# Redesigning a nanobody against an archaeal core-binding domain

The target was a core-binding (CB) domain-containing protein from a Candidatus Bathyarchaeota archaeon, and the sequence used may represent one domain of it. The site was a mostly helical surface with adjoining loops, where aromatic and aliphatic side chains lay among arginines and lysines.

Target sequence: MGIYDYEERLRWYRRIIKHLRNSGLALRFLDHLAVLGLSVARISKYASHLPALLRVIDFDLADATREYVERVVAWINSQPYKEWTKHDKKLVLRKLIQYAKYGSCEKRG

The binder was a 118-residue nanobody (VHH), whose framework carried three recognition loops, CDR1, CDR2 and CDR3.

Starting sequence: EVQLVESGGGLVQPGGSLTLSCAASGFIYSDDIMAWYRQAPGKKRELVAAILSPSVTTYMDSVKGRFTISRDNAKNSVYLQMNSLRAEDTAVYYCARIDGDEGDLVSWGQGTLVTVSS

Here is the predicted structure of the unmutated complex.
Amino acid sequence: MGIYDYEERLRWYRRIIKHLRNSGLALRFLDHLAVLGLSVARISKYASHLPALLRVIDFDLADATREYVERVVAWINSQPYKEWTKHDKKLVLRKLIQYAKYGSCEKRG
Amino acid sequence: EVQLVESGGGLVQPGGSLTLSCAASGFIYSDDIMAWYRQAPGKKRELVAAILSPSVTTYMDSVKGRFTISRDNAKNSVYLQMNSLRAEDTAVYYCARIDGDEGDLVSWGQGTLVTVSS
Repeated sequence: MGIYDYEERLRWYRRIIKHLRNSGLALRFLDHLAVLGLSVARISKYASHLPALLRVIDFDLADATREYVERVVAWINSQPYKEWTKHDKKLVLRKLIQYAKYGSCEKRG
Repeated sequence: EVQLVESGGGLVQPGGSLTLSCAASGFIYSDDIMAWYRQAPGKKRELVAAILSPSVTTYMDSVKGRFTISRDNAKNSVYLQMNSLRAEDTAVYYCARIDGDEGDLVSWGQGTLVTVSS
């Protein structure tokens, strides 16, 4: 009931994210998705992947290089995730990096 | 599938302490978020504390400084140390897992009752 409330879940993810490296940029990224018109449910899905990604990202997102990003992708691929989850985390990573570098990202896929 | 079993609840006086335990009977990914929720009679279930790692925790404002969440991945367990208990902490406490694989799936235990009464 309350835990399936996407608004409440998004507040959870935001509180967790606040304590991670790159938190400011990641939280602004989530706000940007709202500006792009994504639903709370969709934004909550993006937010659900961020704690894992931000935990393994050991560099400032603004300074991302191809090599740094490739290390994160390799980590995703090495996890015992379902293939769809790997795909989703890589998509979120790509959008996050786009936002970090350009101040925006594509709404679609 | 992960099953969660809470224990450690009981009756305590205001100012007292309790440690809640949550044993998981399945695989927990290192990037799963583990949490404690509580539900008092007639109230919505609310997040009390959540943990991703020993250095990444969050707490509801009213328990900050009094409660400490921890996890022991080797024992597949999550703990909630509750100090300086107050009457408003009376509730059934639930252990919960946010599945890092699917993000939307949440597992719950059956709960353990904490009663704070003089």

All structures and outcomes here were predicted by computation, and none was tested in the laboratory. Residues are numbered sequentially along each chain, without an antibody numbering scheme. Each mutant was made from, and compared with, the best design so far, called the reference.

## 1. S30F/V56L/D104T

Here is what S30F/V56L/D104T did to the starting binder: it lowered predicted affinity. In the reference, the backbone of CDR1 Ser30 hydrogen-bonded to target Arg55, CDR2 Val56 rested against target His19, and CDR3 Asp104 formed salt bridges with target Arg9 and Lys45. Threonine lacks the charge for those bridges, but the mutant could not be placed reliably on the target, and no single substitution could be blamed.

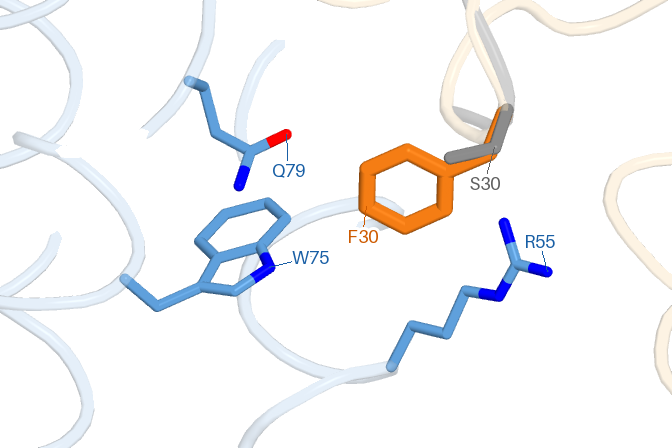
S30F is shown with the mutant laid onto the reference pose, the old side chain in gray, the new one in orange, and target Arg55, Trp75 and Gln79 in blue. Dashes in these pictures mark polar contacts in a single prediction; the discussion ignores those that don't recur across predictions.

## 2. V56L

The binder bearing V56L alone was predicted to engage the target less tightly than the reference did. Leucine is hydrophobic like valine, but longer and branched farther from the backbone. It may have fitted poorly beside target His19, although there was no dependable model of the complex to confirm this. Val56 stayed.

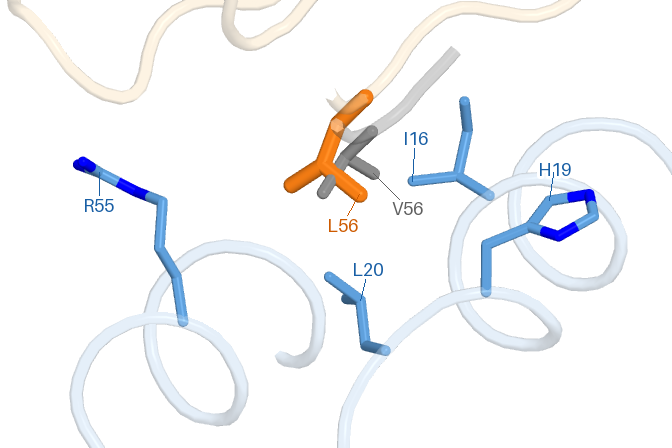
V56L is shown with target Ile16, His19, Leu20 and Arg55.

## 3. Y29R

I would call Y29R a predicted winner for binding the target. In CDR1, Tyr29 had leaned on target Pro80 and hydrogen-bonded to its backbone. Arg29 lay against target Tyr81 instead, while binder Asp31 lost contact with target Ala52. Arginine's long chain and flat, charged tip often suit an aromatic neighbour, which may have outweighed the losses. This mutant became the reference.

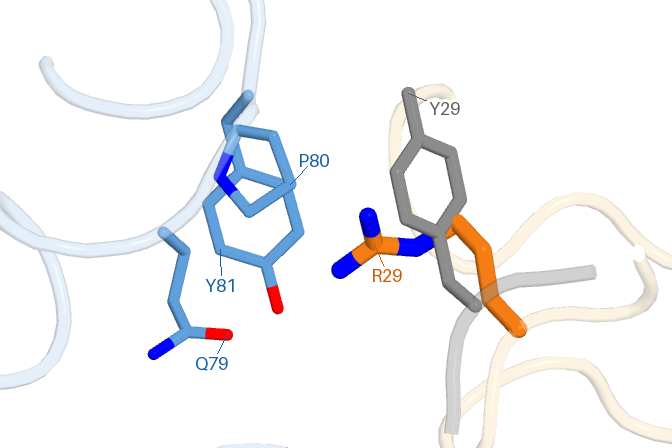
Y29R is shown with target Gln79, Pro80 and Tyr81.

## 4. G103Y

Introducing G103Y brought a decline in predicted binding. The backbone of CDR3 Gly103 had hydrogen-bonded to target Arg9 and Tyr13. Tyrosine kept the bond to Arg9 and pressed against target Lys45 and Ser48, but gave up the bond to Tyr13. Binder Ile98 also parted from Tyr13, and binder Glu102 lost its backbone hydrogen bond to Lys45. Making room for the ring probably disturbed the loop, and glycine was retained.

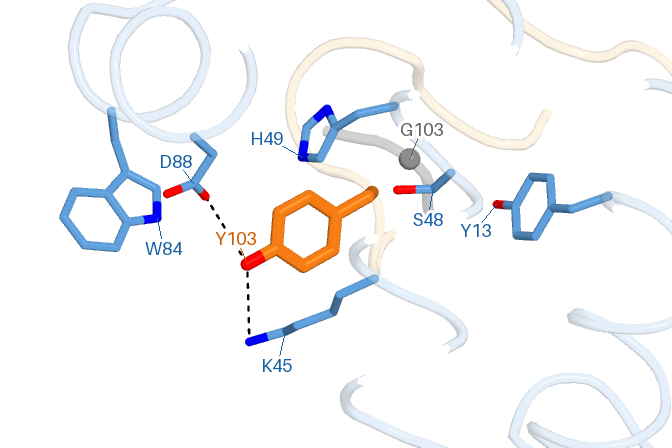
G103Y is shown with target residues including Tyr13, Lys45, Ser48 and His49.

## 5. T58N

With T58N, the binder was predicted to grip the target less well. CDR2 Thr58 had touched target Arg15 and Ile16, whereas asparagine reached only Arg15. Framework Trp108 also lost contact with target Ile3. A polar amide was probably a poorer partner for Ile16 than threonine with its methyl group, and the substitution was dropped.

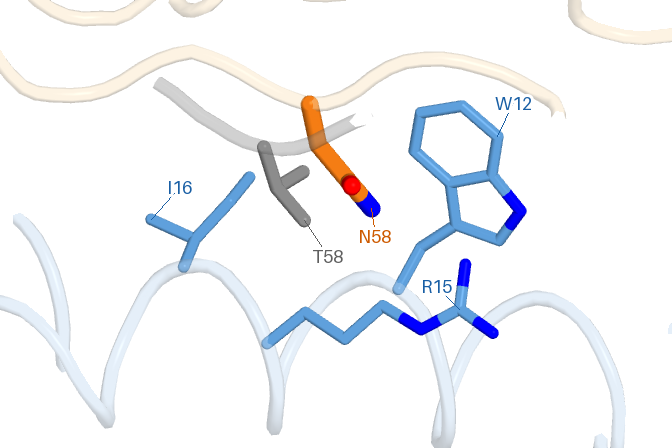
T58N is shown with target Trp12, Arg15 and Ile16.

## 6. D31N/L52I/E102D

D31N/L52I/E102D was expected to lower affinity for the target sharply. In the reference, CDR1 Asp31 hydrogen-bonded to target Tyr81, and CDR2 Leu52 nestled among target Ile16, Pro51 and Arg55. CDR3 Glu102 made a salt bridge with target Lys82 and a backbone hydrogen bond to target Lys45. These conservative-looking swaps altered charge, branching and reach together. No trustworthy pose emerged to show which mattered, and none was kept.

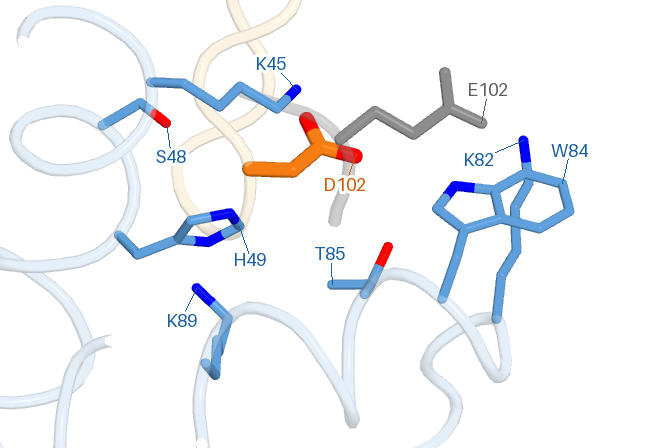
E102D is shown with target residues including Lys45, Lys82, Thr85 and Lys89.

## 7. T58V

What T58V did to this binder was raise its predicted affinity. Valine kept threonine's contacts with target Arg15 and Ile16 and added target Trp12, which binder Ala50 now touched too. Replacing a hydroxyl with a methyl preserves the branched shape, so this result and T58N together suggested a preference for a nonpolar side chain here.

There were apparent costs: binder Ile98 left Trp12, binder Trp108 left target Ile3, and binder Lys64 approached the similarly charged Arg15. Binder Val56 also shifted from target Leu20 to His19. The mutant became the reference, now carrying Y29R/T58V.

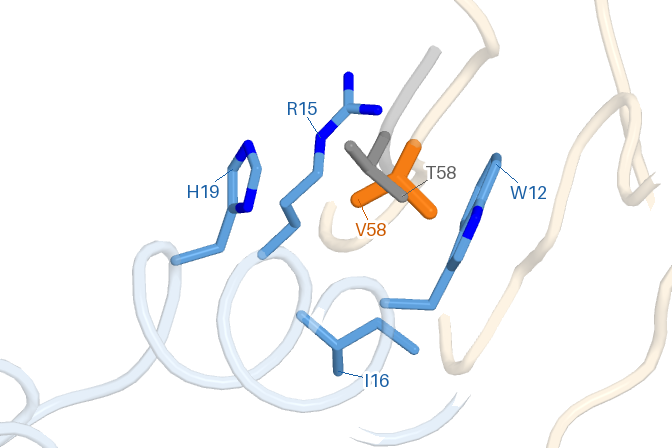
T58V is shown with target Trp12, Arg15, Ile16 and His19.

## 8. S30A/D31E/Y59A

The binder bearing S30A/D31E/Y59A was predicted to engage the target far less tightly than the reference did. Binder Ser30 and Tyr59 had made backbone hydrogen bonds to target Arg55 and Arg15, respectively, while binder Asp31 touched and hydrogen-bonded to target Tyr81. Alanine can still make backbone bonds, so altered loop shape or glutamate's extra length may have been responsible. Without a reliable pose the cause remained open, and the reference stood.

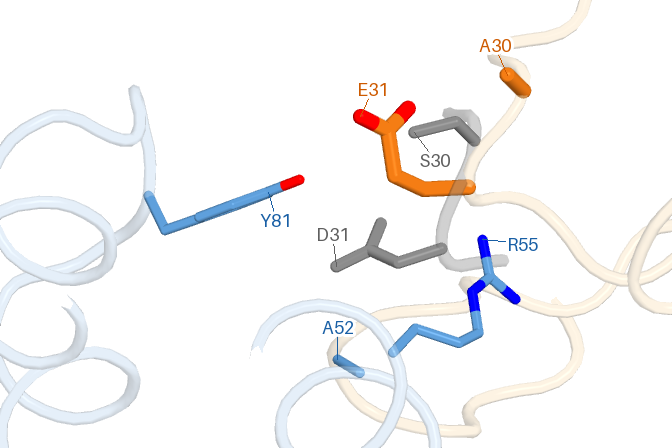
D31E and S30A are shown with target Ala52, Arg55 and Tyr81.

## 9. I33M/V58T/E102D

I would call I33M/V58T/E102D a heavy loser in predicted binding. It put a flexible methionine where CDR1 Ile33 had met target Tyr13, returned a hydroxyl to binder position 58, and shortened the acid that reached target Lys82. The complex could not be modelled with confidence. E102D had also appeared in the much poorer mutant 6, but neither case isolated it. All three substitutions were discarded.

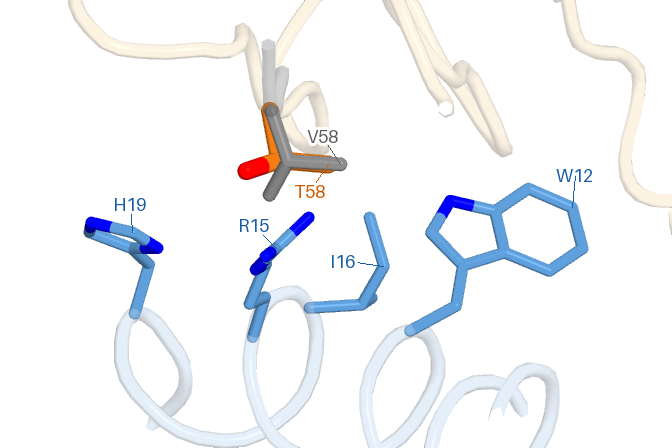
V58T is shown with target Trp12, Arg15, Ile16 and His19.

## 10. E102W

Introducing E102W gave a steep decline in predicted binding. Binder Glu102 had paired with target Lys82 while its backbone hydrogen-bonded to target Lys45. The tryptophan mutant found no convincing placement and was set aside. Here the effect belonged to position 102 alone, and it plausibly reflected lost charge, added bulk or both.

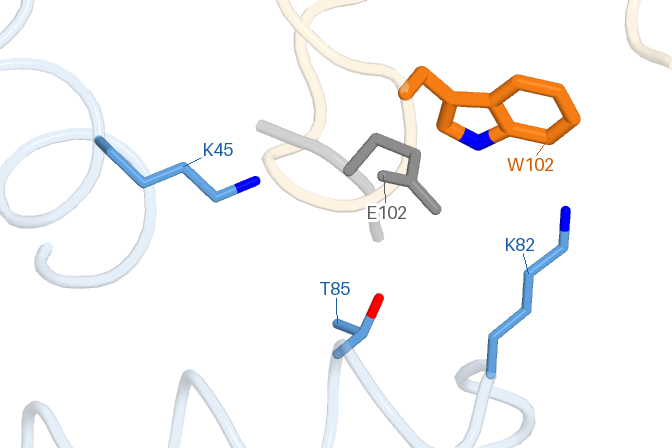
E102W is shown with target Lys45, Lys82 and Thr85.

## 11. S53T/I98F/G100S

With S53T/I98F/G100S, the binder was predicted to grip the target far better. In CDR2, Ser53 had only grazed target Arg55, whereas threonine settled against it. In CDR3, Ile98 had scarcely reached target Tyr13, but phenylalanine contacted target Arg9, Trp12 and Tyr13, a cationic and aromatic patch well suited to a ring. Binder Ser100 kept glycine's backbone hydrogen bond to target Lys89 and added one through its hydroxyl.

Elsewhere, binder Ile33, Leu52 and Asp104 gained packing with target Pro51, Leu20 and Arg9, respectively, and binder Lys64 no longer sat close to target Arg15. Binder Asp31 and Asp101 lost packing against target Tyr81 and Thr85, respectively. This comparison could not divide the credit among the substitutions, and all three entered the new reference.

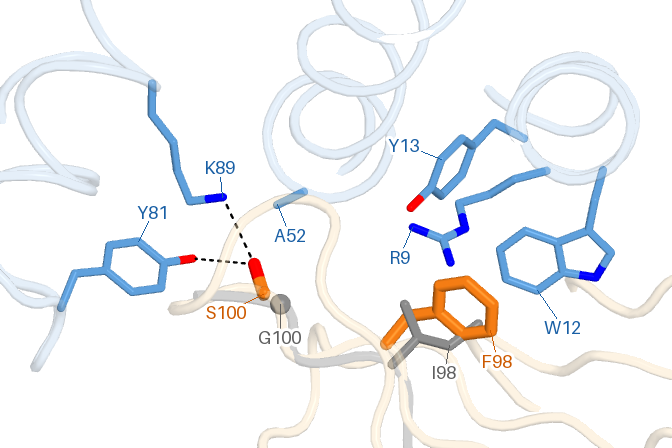
G100S and I98F are shown with target residues including Arg9, Trp12, Tyr13 and Lys89.

## 12. D31E/S100G/D101T

D31E/S100G/D101T was expected to lower affinity greatly. CDR3 Asp101 had lain against target Tyr81 and Lys82, with hydrogen bonds to target Thr85 and the Lys82 backbone. Threonine preserved only the Tyr81 contact. Binder Glu31 still bonded to Tyr81 but lost target Ala52, and binder Gly100 had no hydroxyl to offer target Lys89. Packing also suffered at binder Arg29, Ile33 and Phe98. Losing the Asp101 network was a likely contributor, though it was not tested alone. The reference was unchanged.

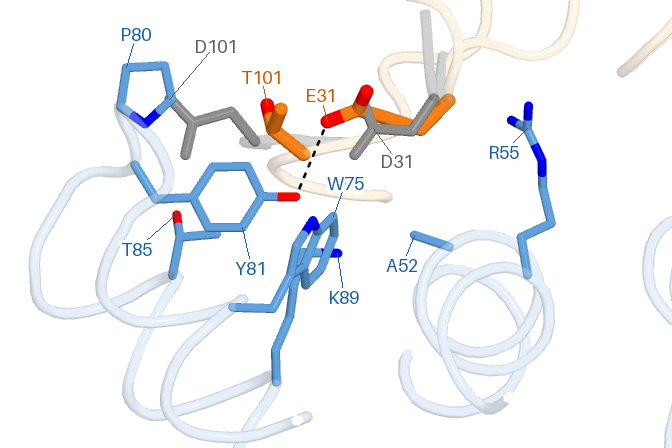
D101T and D31E are shown with target residues including Ala52, Tyr81, Thr85 and Lys89.

## 13. V58T/F98I/S100L

Here is what V58T/F98I/S100L did: it cut predicted affinity substantially. Binder Thr58 touched target Arg15 and Ile16, just as valine did in this reference. Binder Ile98 held on to target Tyr13 but lost Arg9 and Trp12, while binder Leu100 traded the hydrogen bonds to target Lys89 for contact with target Ser48. Binder Asp104 also let go of target Ser44. New contacts at binder Asp31 and Val106 apparently could not compensate, and the mutant was dropped.

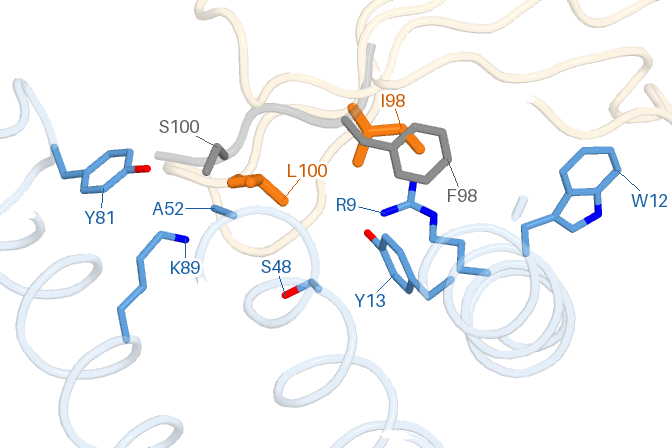
S100L and F98I are shown with target residues including Arg9, Trp12, Tyr13, Ser48 and Lys89.

## 14. S100G

The binder bearing S100G was predicted to engage the target less tightly than the reference did. The backbone hydrogen bond to target Lys89 survived, but the side-chain bond vanished. Binder Asp101 and Glu102 gained backbone bonds, while binder Arg29, Asp31 and Ile33 lost packing with target Tyr81, Ala52 and Pro51, respectively. This reversal isolated a contribution from Ser100, perhaps through both its hydroxyl bond and a backbone less flexible than glycine's. Serine stayed.

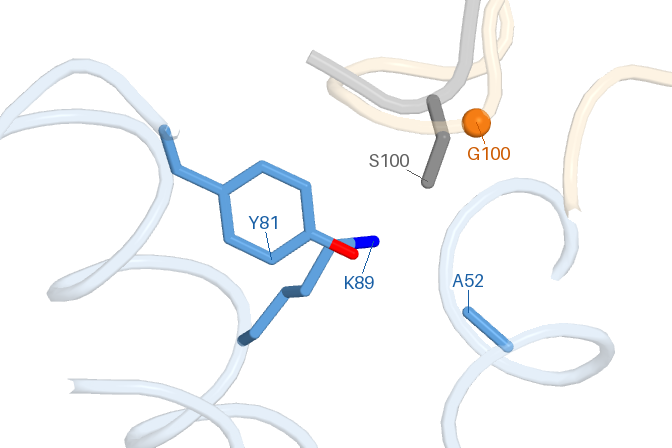
S100G is shown with target Ala52, Tyr81 and Lys89.

## 15. G103L

I would call G103L a predicted loser for binding the target. In this reference, binder Gly103 only brushed target Ser48 and His49. Leucine made fuller contact with both and formed a backbone hydrogen bond to target Arg9. However, binder Asp31, Ile33 and Phe98 came away from target Ala52, Pro51 and Tyr13, respectively. As with G103Y, a large side chain seemed to gain local contacts at the expense of the wider fit, and glycine remained.

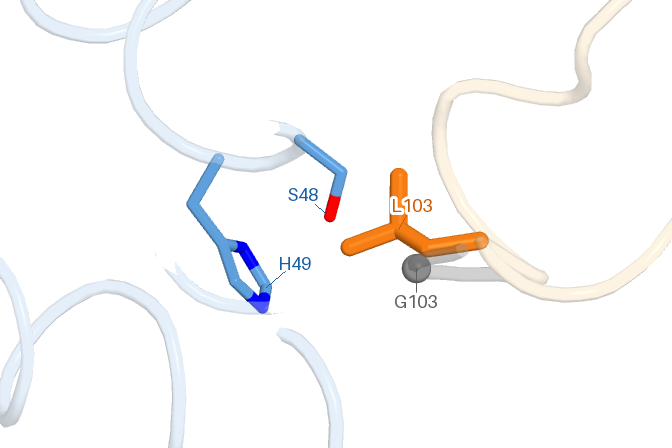
G103L is shown with target Ser48 and His49.

## 16. T57K

Introducing T57K produced essentially no shift in predicted binding. Threonine and lysine alike made only glancing contact with target His19. This CDR2 position probably lay too far toward the edge of the interface for the added length and charge to matter. The reference kept Thr57.

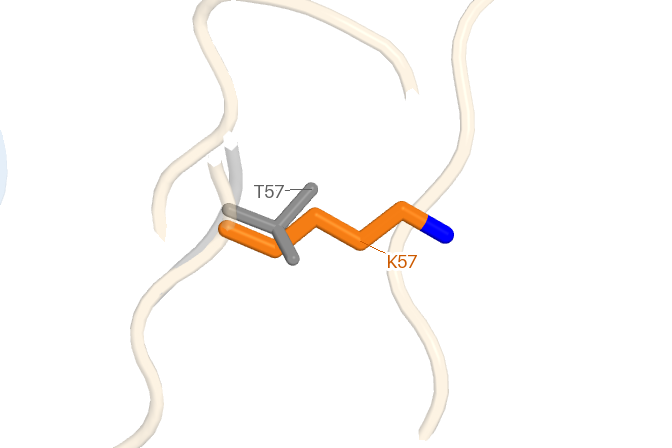
T57K is shown, with no target residue close enough to be drawn.

## 17. R29V/D101V/V106Q

With R29V/D101V/V106Q, the binder was predicted to grip the target far worse. Binder Arg29 had rested on target Tyr81 and binder Val106 had skimmed target Arg9, but neither replacement held a steady contact. Binder Val101 lost the aspartate's interactions with target Tyr81, Lys82 and Thr85, and merely grazed target Ser48.

The whole nanobody shifted, gaining a salt bridge from its Asp61 to target Arg15 but losing the hydrogen bond from its Asp31 to Tyr81, among other changes. Removing neighbouring footholds around Tyr81 may have allowed the movement. None of these substitutions was carried forward.

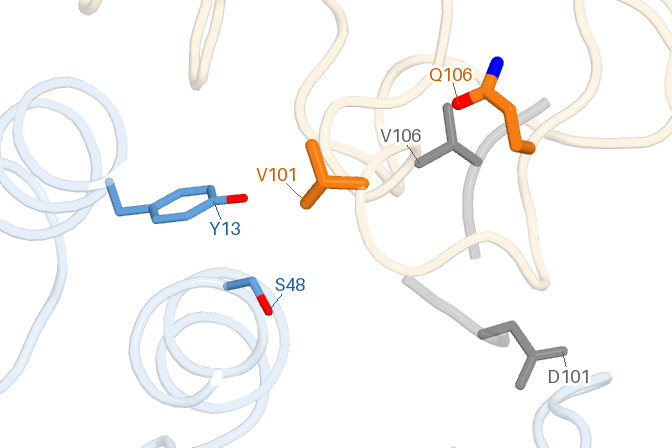
D101V and V106Q are shown with target Tyr13 and Ser48, with the old binder laid onto the new pose.

## The final design

The best design overall was mutant 11, which carried Y29R/S53T/T58V/I98F/G100S relative to the starting nanobody and was predicted to bind far better than it.

Final sequence: EVQLVESGGGLVQPGGSLTLSCAASGFIRSDDIMAWYRQAPGKKRELVAAILTPSVTVYMDSVKGRFTISRDNAKNSVYLQMNSLRAEDTAVYYCARFDSDEGDLVSWGQGTLVTVSS

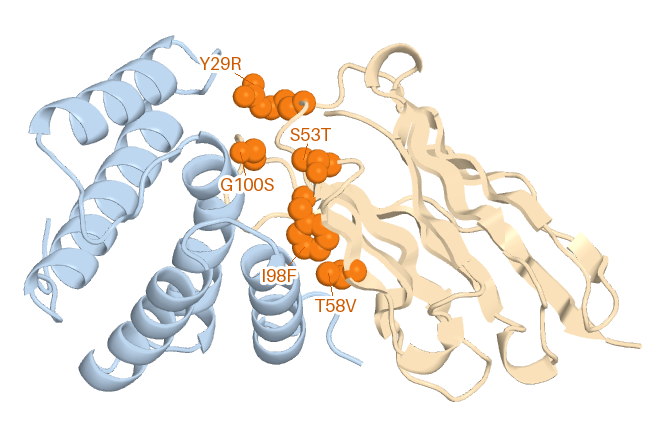
The whole final complex is shown with the target in pale blue, the binder in pale orange, and the side chains that differ from the start as orange spheres.

## What this target wants from a binder

Along the target helix bearing Arg9, Trp12, Tyr13 and Ile16, the predictions favored well-fitted nonpolar side chains. Valine outperformed threonine and asparagine at binder position 58. An aromatic ring appeared to suit binder position 98, although Phe98, like Thr53 beside target Arg55, was never tested alone. Binder Ile33, Leu52 and Val56 completed this hydrophobic surface.

Around the target's basic residues, the predictions favored acids and small hydrogen-bonding groups in CDR3: Ser100 for target Lys89, Asp101 for target Thr85 and the Lys82 backbone, Glu102 for the Lys82 charge, and Asp104 for target Arg9. Single substitutions supported Ser100 and Glu102, while the case for the aspartates rested on contacts and combined mutants. Beside target Tyr81, the favored CDR1 carried arginine at position 29 and kept the hydrogen-bonding Asp31.

The predictions argued against bulk at binder position 103, leucine at 56, a polar amide at 58, and stripping CDR3 of its acids or the Ser100 hydroxyl. Position 57 tolerated lysine without benefit. Extra contacts at a substituted residue were a poor guide on their own, because the fit of the other loops could change with them.